Variants of a nanobody against a GNAT family acetyltransferase

The target was an acetyltransferase (GNAT) family protein from Pseudomonadota.

Target sequence: MLQRTPLATEAMYLMMRRVFADMGYRRYEWKCDALNAPSRAAATRLGFQFEGIFRQALVYKGRNRDTAWFSIIDAEWPALQTAFEKWLAPENFDKDGQQIRRLADFR

Starting nanobody, numbered sequentially and not by an antibody scheme: EVQLVESGGGLVQPGGSLRLSCAASGFTISSYSMSWVRQAPGKGLEWIGTIFVMGATLYNPSLKSLVTISRDNSKNTLYLQMNSLRAEDTATYYCAADPANTISLSPEDLPYWGQGTTVTVSS

Predicted structure:
């Protein structure tokens, strides 16, 4: 789900565009296990800003679990939209399908 | 009040097919990200797939060829079509929902759940 592939990244872009442009939301949220480093890295790659840790937010399999929270707000969306569109453009991929520039490099 | 009620589970033979339904009330499913999650006996939660607000679907790569998620907005109902079922697909199947503007990265983070429907794959 959180792969860095063009397909997965485009899916996230389309959801964000729908949420901000079509539905008019002022914030988009990302939450995950505070210990889930890959998920936290994915949020950062996609332009989410870290907001904090909700300590002992869940009990799962009999153990307390902290939740990491991230967000994007509406004021940030226009710049992020441009970055996604540039990253997804065909010229950003070589003949082997590898990105030439990272998504963060367009912000 | 958000409510999700799964149905369609039961006993099915290996190689068979089954369609599960999830009837939603208290919200409009086209305004939420809708997921199917399963839990085999004694195992953790396994995400099956999600249909997002704009209609795109993502699937667990290990299950992608076996399942199809769809929705019928006029009936406010989510579906899971499962084909070529195997004994390892025996599980309780849940539907779950997230608001359009929230990404929950693990099944346990999803805020709204149904009660589940049990599928048993056995000869």

All structures and effects on binding described here are a prediction model's plausible estimates, and none was measured.

1. N101I+I103M made computed binding drop sharply. In the starting design, both CDR3 residues formed backbone hydrogen bonds with a target strand, while N101 lay against target Y25 and Y28 and I103 against target M12, Y28 and W30. The variant could not be placed reliably. The new side chains may have upset the fit that supported this strand pairing, though neither swap was tested alone. The starting design remained the incumbent, the best so far.

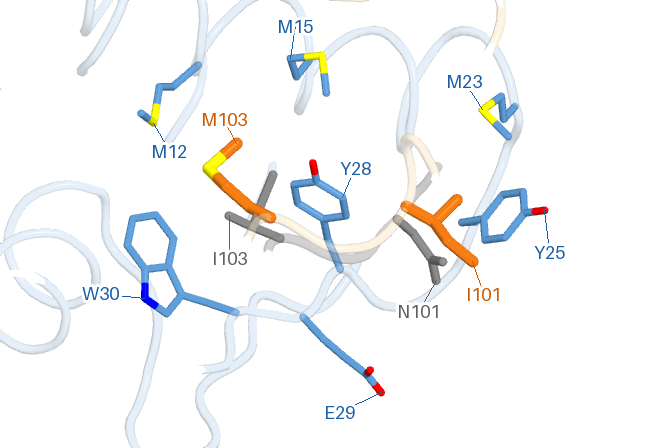
N101I+I103M near target M12, Y25, Y28 and W30, with old side chains in gray, new ones in orange and target residues in blue. Throughout, dashed lines are the polar contacts of just the one model drawn; the discussion ignores those that don't recur across predictions.

2. F52E+V53L+S104M was predicted to bind far worse. In the incumbent's CDR2, F52 touched target M15 and V53 touched target R18, while S104 in CDR3 met target K31. No dependable pose emerged for the variant. Putting a carboxylate where an aromatic ring had covered a methionine was a plausible cost, but the other swaps could have contributed.

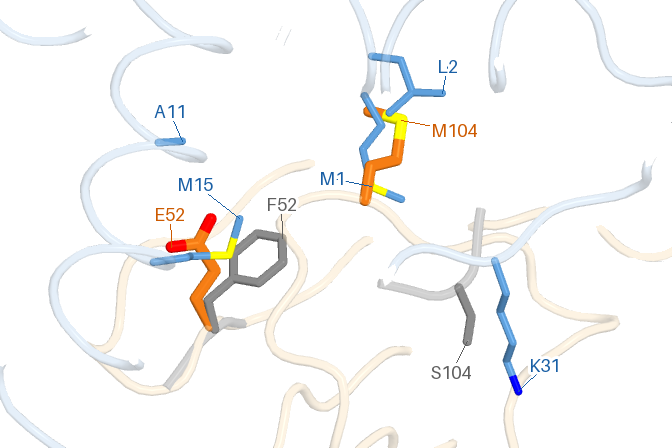
F52E and S104M, overlaid on the incumbent's pose, near target A11, M15 and K31.

3. With L58V+L105I+D109G, the modelled interaction got much weaker. Binder L58 had lacked a steady partner, binder L105 had touched target L2, and binder D109 had a backbone hydrogen bond to target K31 and a salt bridge with target R65. The variant's placement was uncertain. Glycine cannot form that salt bridge and tends to loosen a loop, which made D109G a reasonable suspect.

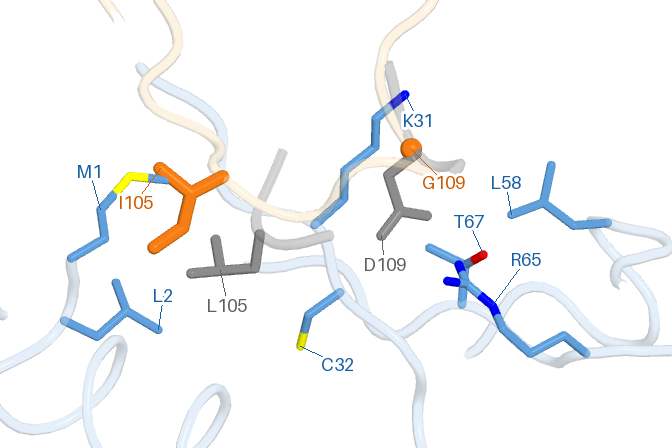
L105I and D109G, superimposed on the incumbent's pose, with target L2, K31 and R65.

4. S104T+S106D was predicted to boost binding and became the incumbent. Binder T104 rested against target K31, as the serine had. Binder S106 had only grazed target N36, whereas D106 hydrogen-bonded to it and to the backbone of target D33. Aspartate reaches farther than serine and readily accepts hydrogen bonds, which probably helped, although the threonine may have shared the credit.

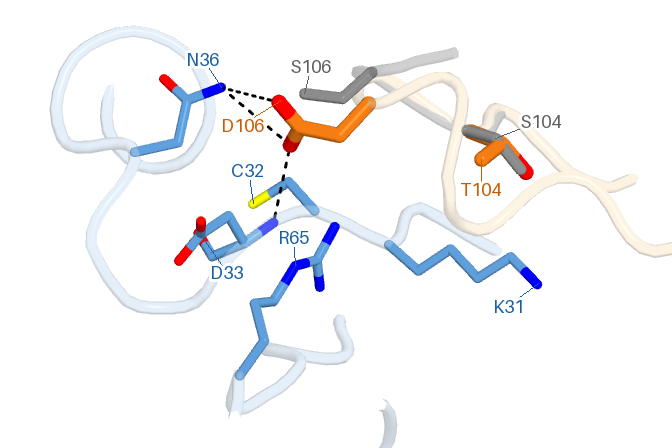
S104T+S106D beside target K31, D33 and N36.

5. M54G+D98T+L105F raised computed binding, and all three swaps were carried forward. Binder F105 kept the leucine's contacts with target L2 and W30, but lost its contact with target S39 and its backbone hydrogen bond with target K31. Binder M54 had lain on target L14 and M15, while G54 merely brushed target R18. Binder position 98 had no steady contact before or after. Elsewhere, binder F52, A56 and L58 gained contacts with target M12, A11 and A8, respectively. CDR2 may have settled more closely against the target helix, but the trial did not isolate a cause.

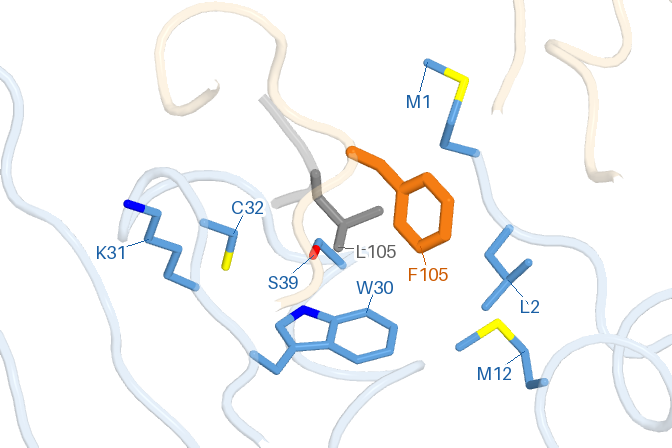
L105F among target L2, W30, K31 and S39.

6. G54E+A100G was computed to be highly unfavorable. In the incumbent, G54 had just reached target R18, and the methyl group of A100 had sat against target M23. The variant gave no trustworthy pose. Removing that methyl may have cost packing and made CDR3 more flexible, and the glutamate may have been poorly suited to the largely nonpolar helix surface nearby.

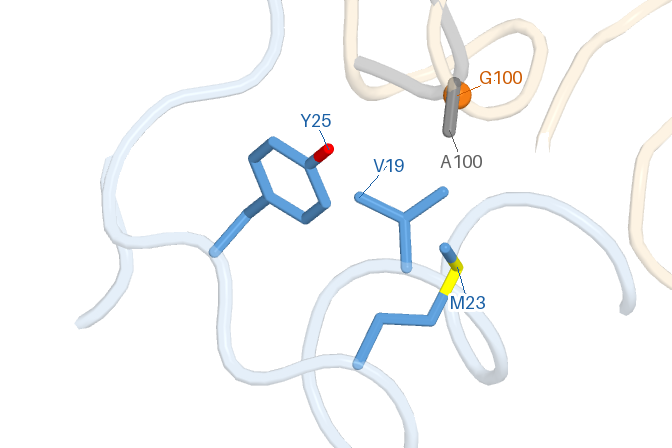
A100G, placed on the incumbent's pose, near target V19, M23 and Y25.

7. F105L+E108D sent computed binding steeply down. Back as leucine, binder residue 105 touched target L2 but no longer W30. Binder E108, though close to the like charge of target D33, had lain along target L58, Y60 and R65 and formed a salt bridge with that arginine. D108 kept only the tyrosine contact, and binder framework residue L45 lost its hold on target Y60. Binder D106 picked up a salt bridge with target R65, apparently without making up the loss. Aspartate may have been too short for position 108, though the missing aromatic ring could also have mattered.

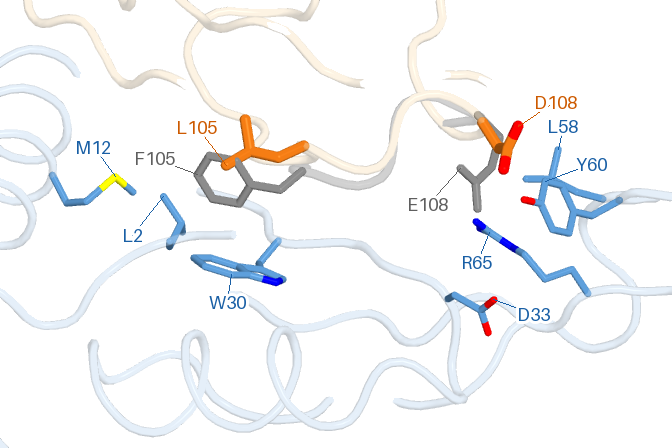
F105L+E108D with target L2, W30, Y60 and R65.

8. A56Y+D109W was predicted to diminish binding greatly. Binder Y56 touched target A11, as the alanine had. Binder W109 spread over target K31, A57, L58, T67 and W69 and hydrogen-bonded to T67, but gave up the salt bridge with target R65 and the backbone hydrogen bond to target K31. CDR2 also lost contacts with target A8 and M12. A broader footprint seemed a poor trade for well-placed polar bonds, although either bulky residue might have shifted the binder.

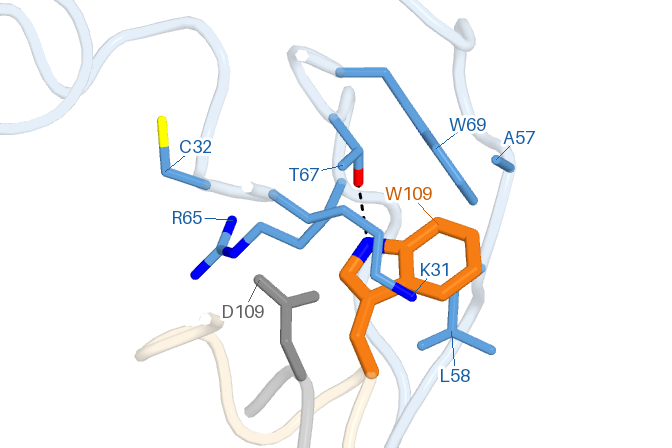
D109W among target K31, L58, R65, T67 and W69.

9. The modelled interaction got weaker with I103V+E108N. Binder V103 kept the isoleucine's packing partners and backbone hydrogen bonds. Neutral N108 touched only target Y60 and lost the salt bridge with target R65. As in trial 7, binder D106 paired with that arginine and binder L45 came away from target Y60. The contacts pointed toward position 108, but valine might also have filled its hydrophobic site less completely.

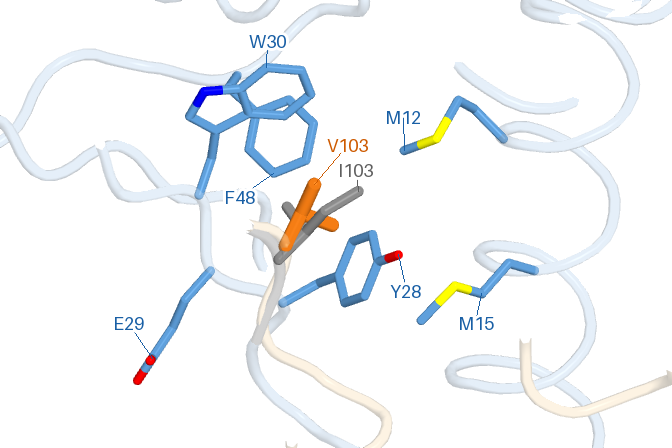
I103V against target M12, Y28 and W30.

10. I29F+S31D was predicted to bind better, and this CDR1 pair joined the incumbent. Binder D31 settled against target M23, which the serine had scarcely reached. Binder residue 29 made no steady target contact in either form. The phenylalanine might have helped shape the loop from within, but the contacts explained little of the gain.

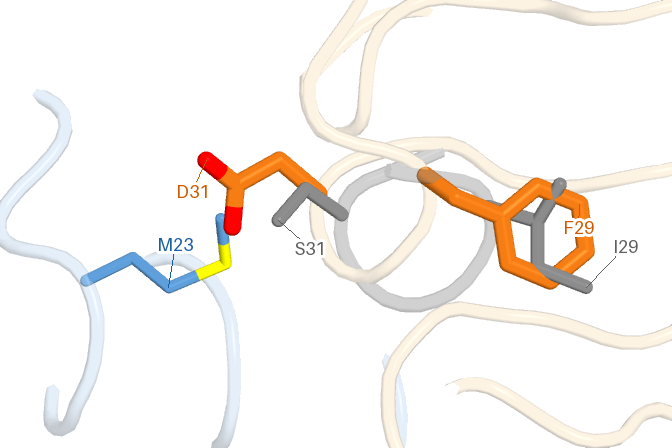
I29F+S31D shown with target M23.

11. For T104Y+E108Y, computed binding went far down. Binder Y104 still touched target K31 but lacked the threonine's hydrogen bond to its backbone. Binder Y108 retained contact with target Y60 and lost the salt bridge with target R65. Binder L45 also stopped packing against target Y60, and CDR2 against target M12. Each tyrosine displaced a specific polar interaction, which suggested that aromatic bulk was no substitute here.

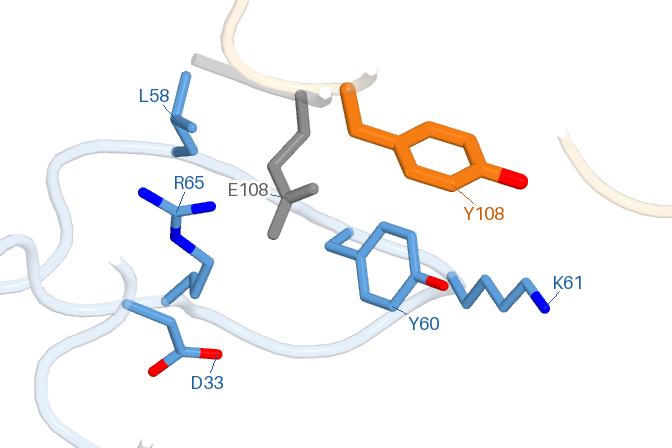
E108Y near target D33, Y60 and R65.

12. A100Y+T102R was computed to be strongly unfavorable. Binder Y100 kept the contact with target M23 and added packing and a hydrogen bond with target Y25. Binder R102 replaced a hydrogen bond to target E29 with a salt bridge and reached target W69, but brought its positive charge close to target K31. Meanwhile, binder D31 lost target M23, and binder L58 lost target L2 and M12. Repulsion, or crowding by the larger side chains, may have outweighed the local gains.

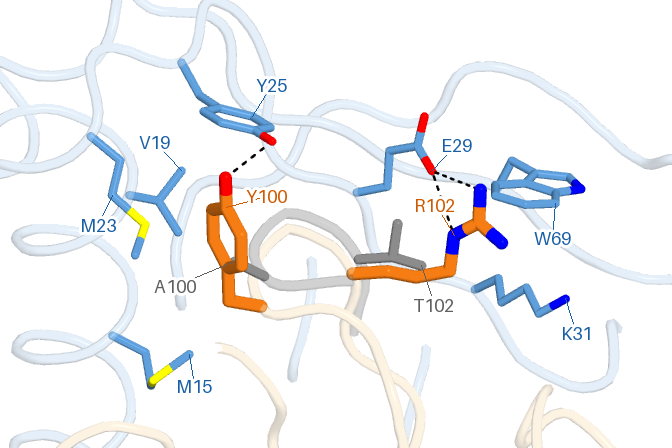
A100Y+T102R beside target M23, Y25, E29 and K31.

13. G54Y+D109E left computed binding about level, so the incumbent stayed. Unlike the glycine, binder Y54 lay on target A11, L14 and M15 and hydrogen-bonded to the A11 backbone. Binder E109 preserved the aspartate's interactions, adding a salt bridge with target K31 and a hydrogen bond to target T67. However, binder F52 and L58 lost target M12, and binder A56 lost target A11. Gains and losses may have cancelled, and a longer acid appeared tolerable at position 109.

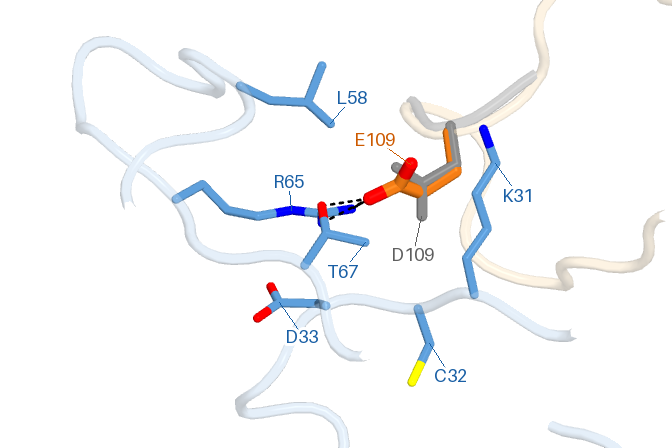
D109E among target K31, L58, R65 and T67.

14. I103T+D109I was predicted to bind much worse. The incumbent's I103 had occupied the hydrophobic patch of target M12, Y28 and W30, and its D109 had paired with target R65. With no reliable pose for the variant, the explanation rested on chemistry: one swap put a hydroxyl into a nonpolar site, and the other removed an acid from beside two basic residues.

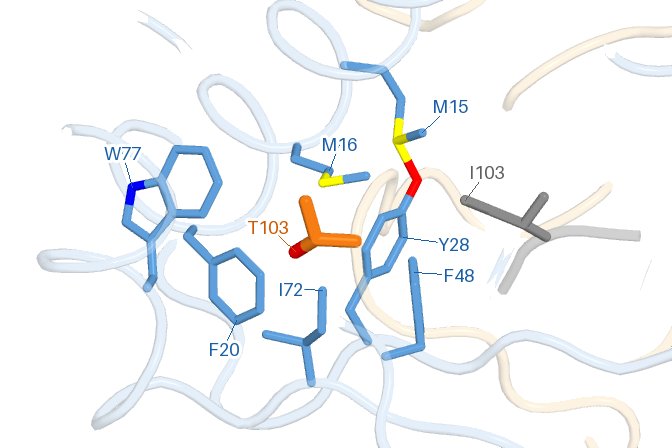
I103T, overlaid on the incumbent's pose, near target M15, Y28 and F48.

15. N101D+I103A weakened the modelled interaction severely. Besides pairing with the target strand, binder N101 had touched target Y25 and Y28 and hydrogen-bonded to the backbone of target R27. The variant's position could not be established. An aspartate side chain cannot donate a hydrogen bond as asparagine can, and alanine would leave much of the isoleucine's site empty, so either swap could have been responsible.

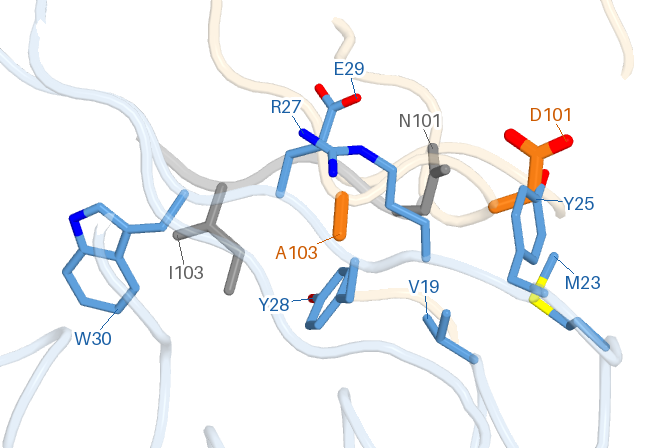
N101D+I103A, set on the incumbent's pose, with target Y25, R27, Y28 and W30.

16. D106Y+E108Y caused a large fall in computed binding. Binder D106 had touched target C32 and hydrogen-bonded to target N36 and the D33 backbone, while binder E108 had paired with target R65. No convincing placement was found for the variant. Exchanging both acids for large neutral rings probably disrupted this polar network.

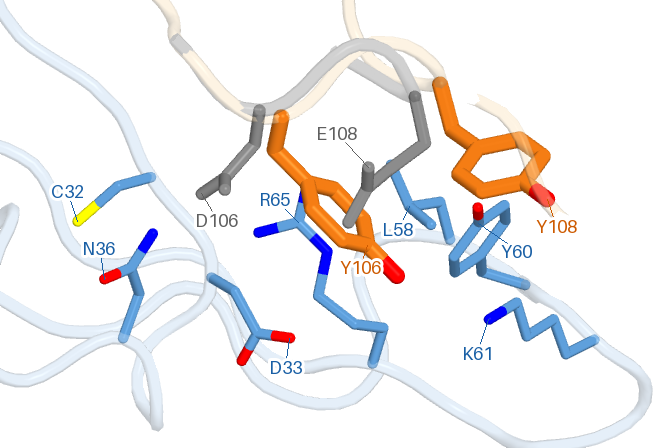
D106Y+E108Y, superimposed on the incumbent's pose, near target D33, N36, Y60 and R65.

The best design overall came from trial 10 and was predicted to bind far better than the start. It carried I29F+S31D+M54G+D98T+S104T+L105F+S106D, and its interface was modelled with confidence.

Final sequence: EVQLVESGGGLVQPGGSLRLSCAASGFTFSDYSMSWVRQAPGKGLEWIGTIFVGGATLYNPSLKSLVTISRDNSKNTLYLQMNSLRAEDTATYYCAATPANTITFDPEDLPYWGQGTTVTVSS

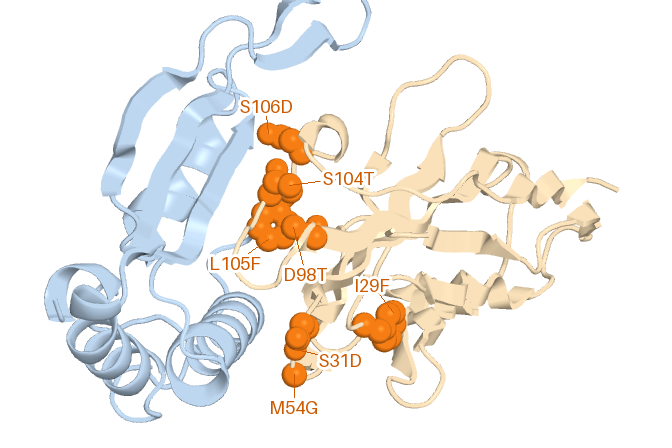
The whole final complex, with the target in pale blue, the binder in pale orange and side chains that differ from the start as orange spheres.

Against this target, the predictions favored a CDR3 whose backbone paired with the target strand at E29 and K31. Binder N101 supplied an amide beside target Y25 and Y28, while binder I103 and F105 supplied hydrophobic bulk around target W30. Compact residues lay alongside them: alanine at binder position 100 and hydrogen-bonding threonines at 102 and 104.

Farther along the binder loop, the predictions favored acids: aspartate at 106 for target N36 and the D33 backbone, glutamate at 108 to reach target R65, and aspartate or perhaps glutamate at 109 for target K31 and R65. Nonpolar binder residues F52, V53, A56 and L58 covered the target helix, binder D31 met target M23, and framework L45 held target Y60.

The predictions argued against removing the charge at binder 108 or 109, shortening 108, making 103 smaller or polar, and crowding 100, 102 or 104. Extra contacts from a large side chain often came with losses elsewhere. Because every trial combined swaps, these preferences for individual positions remained inferences.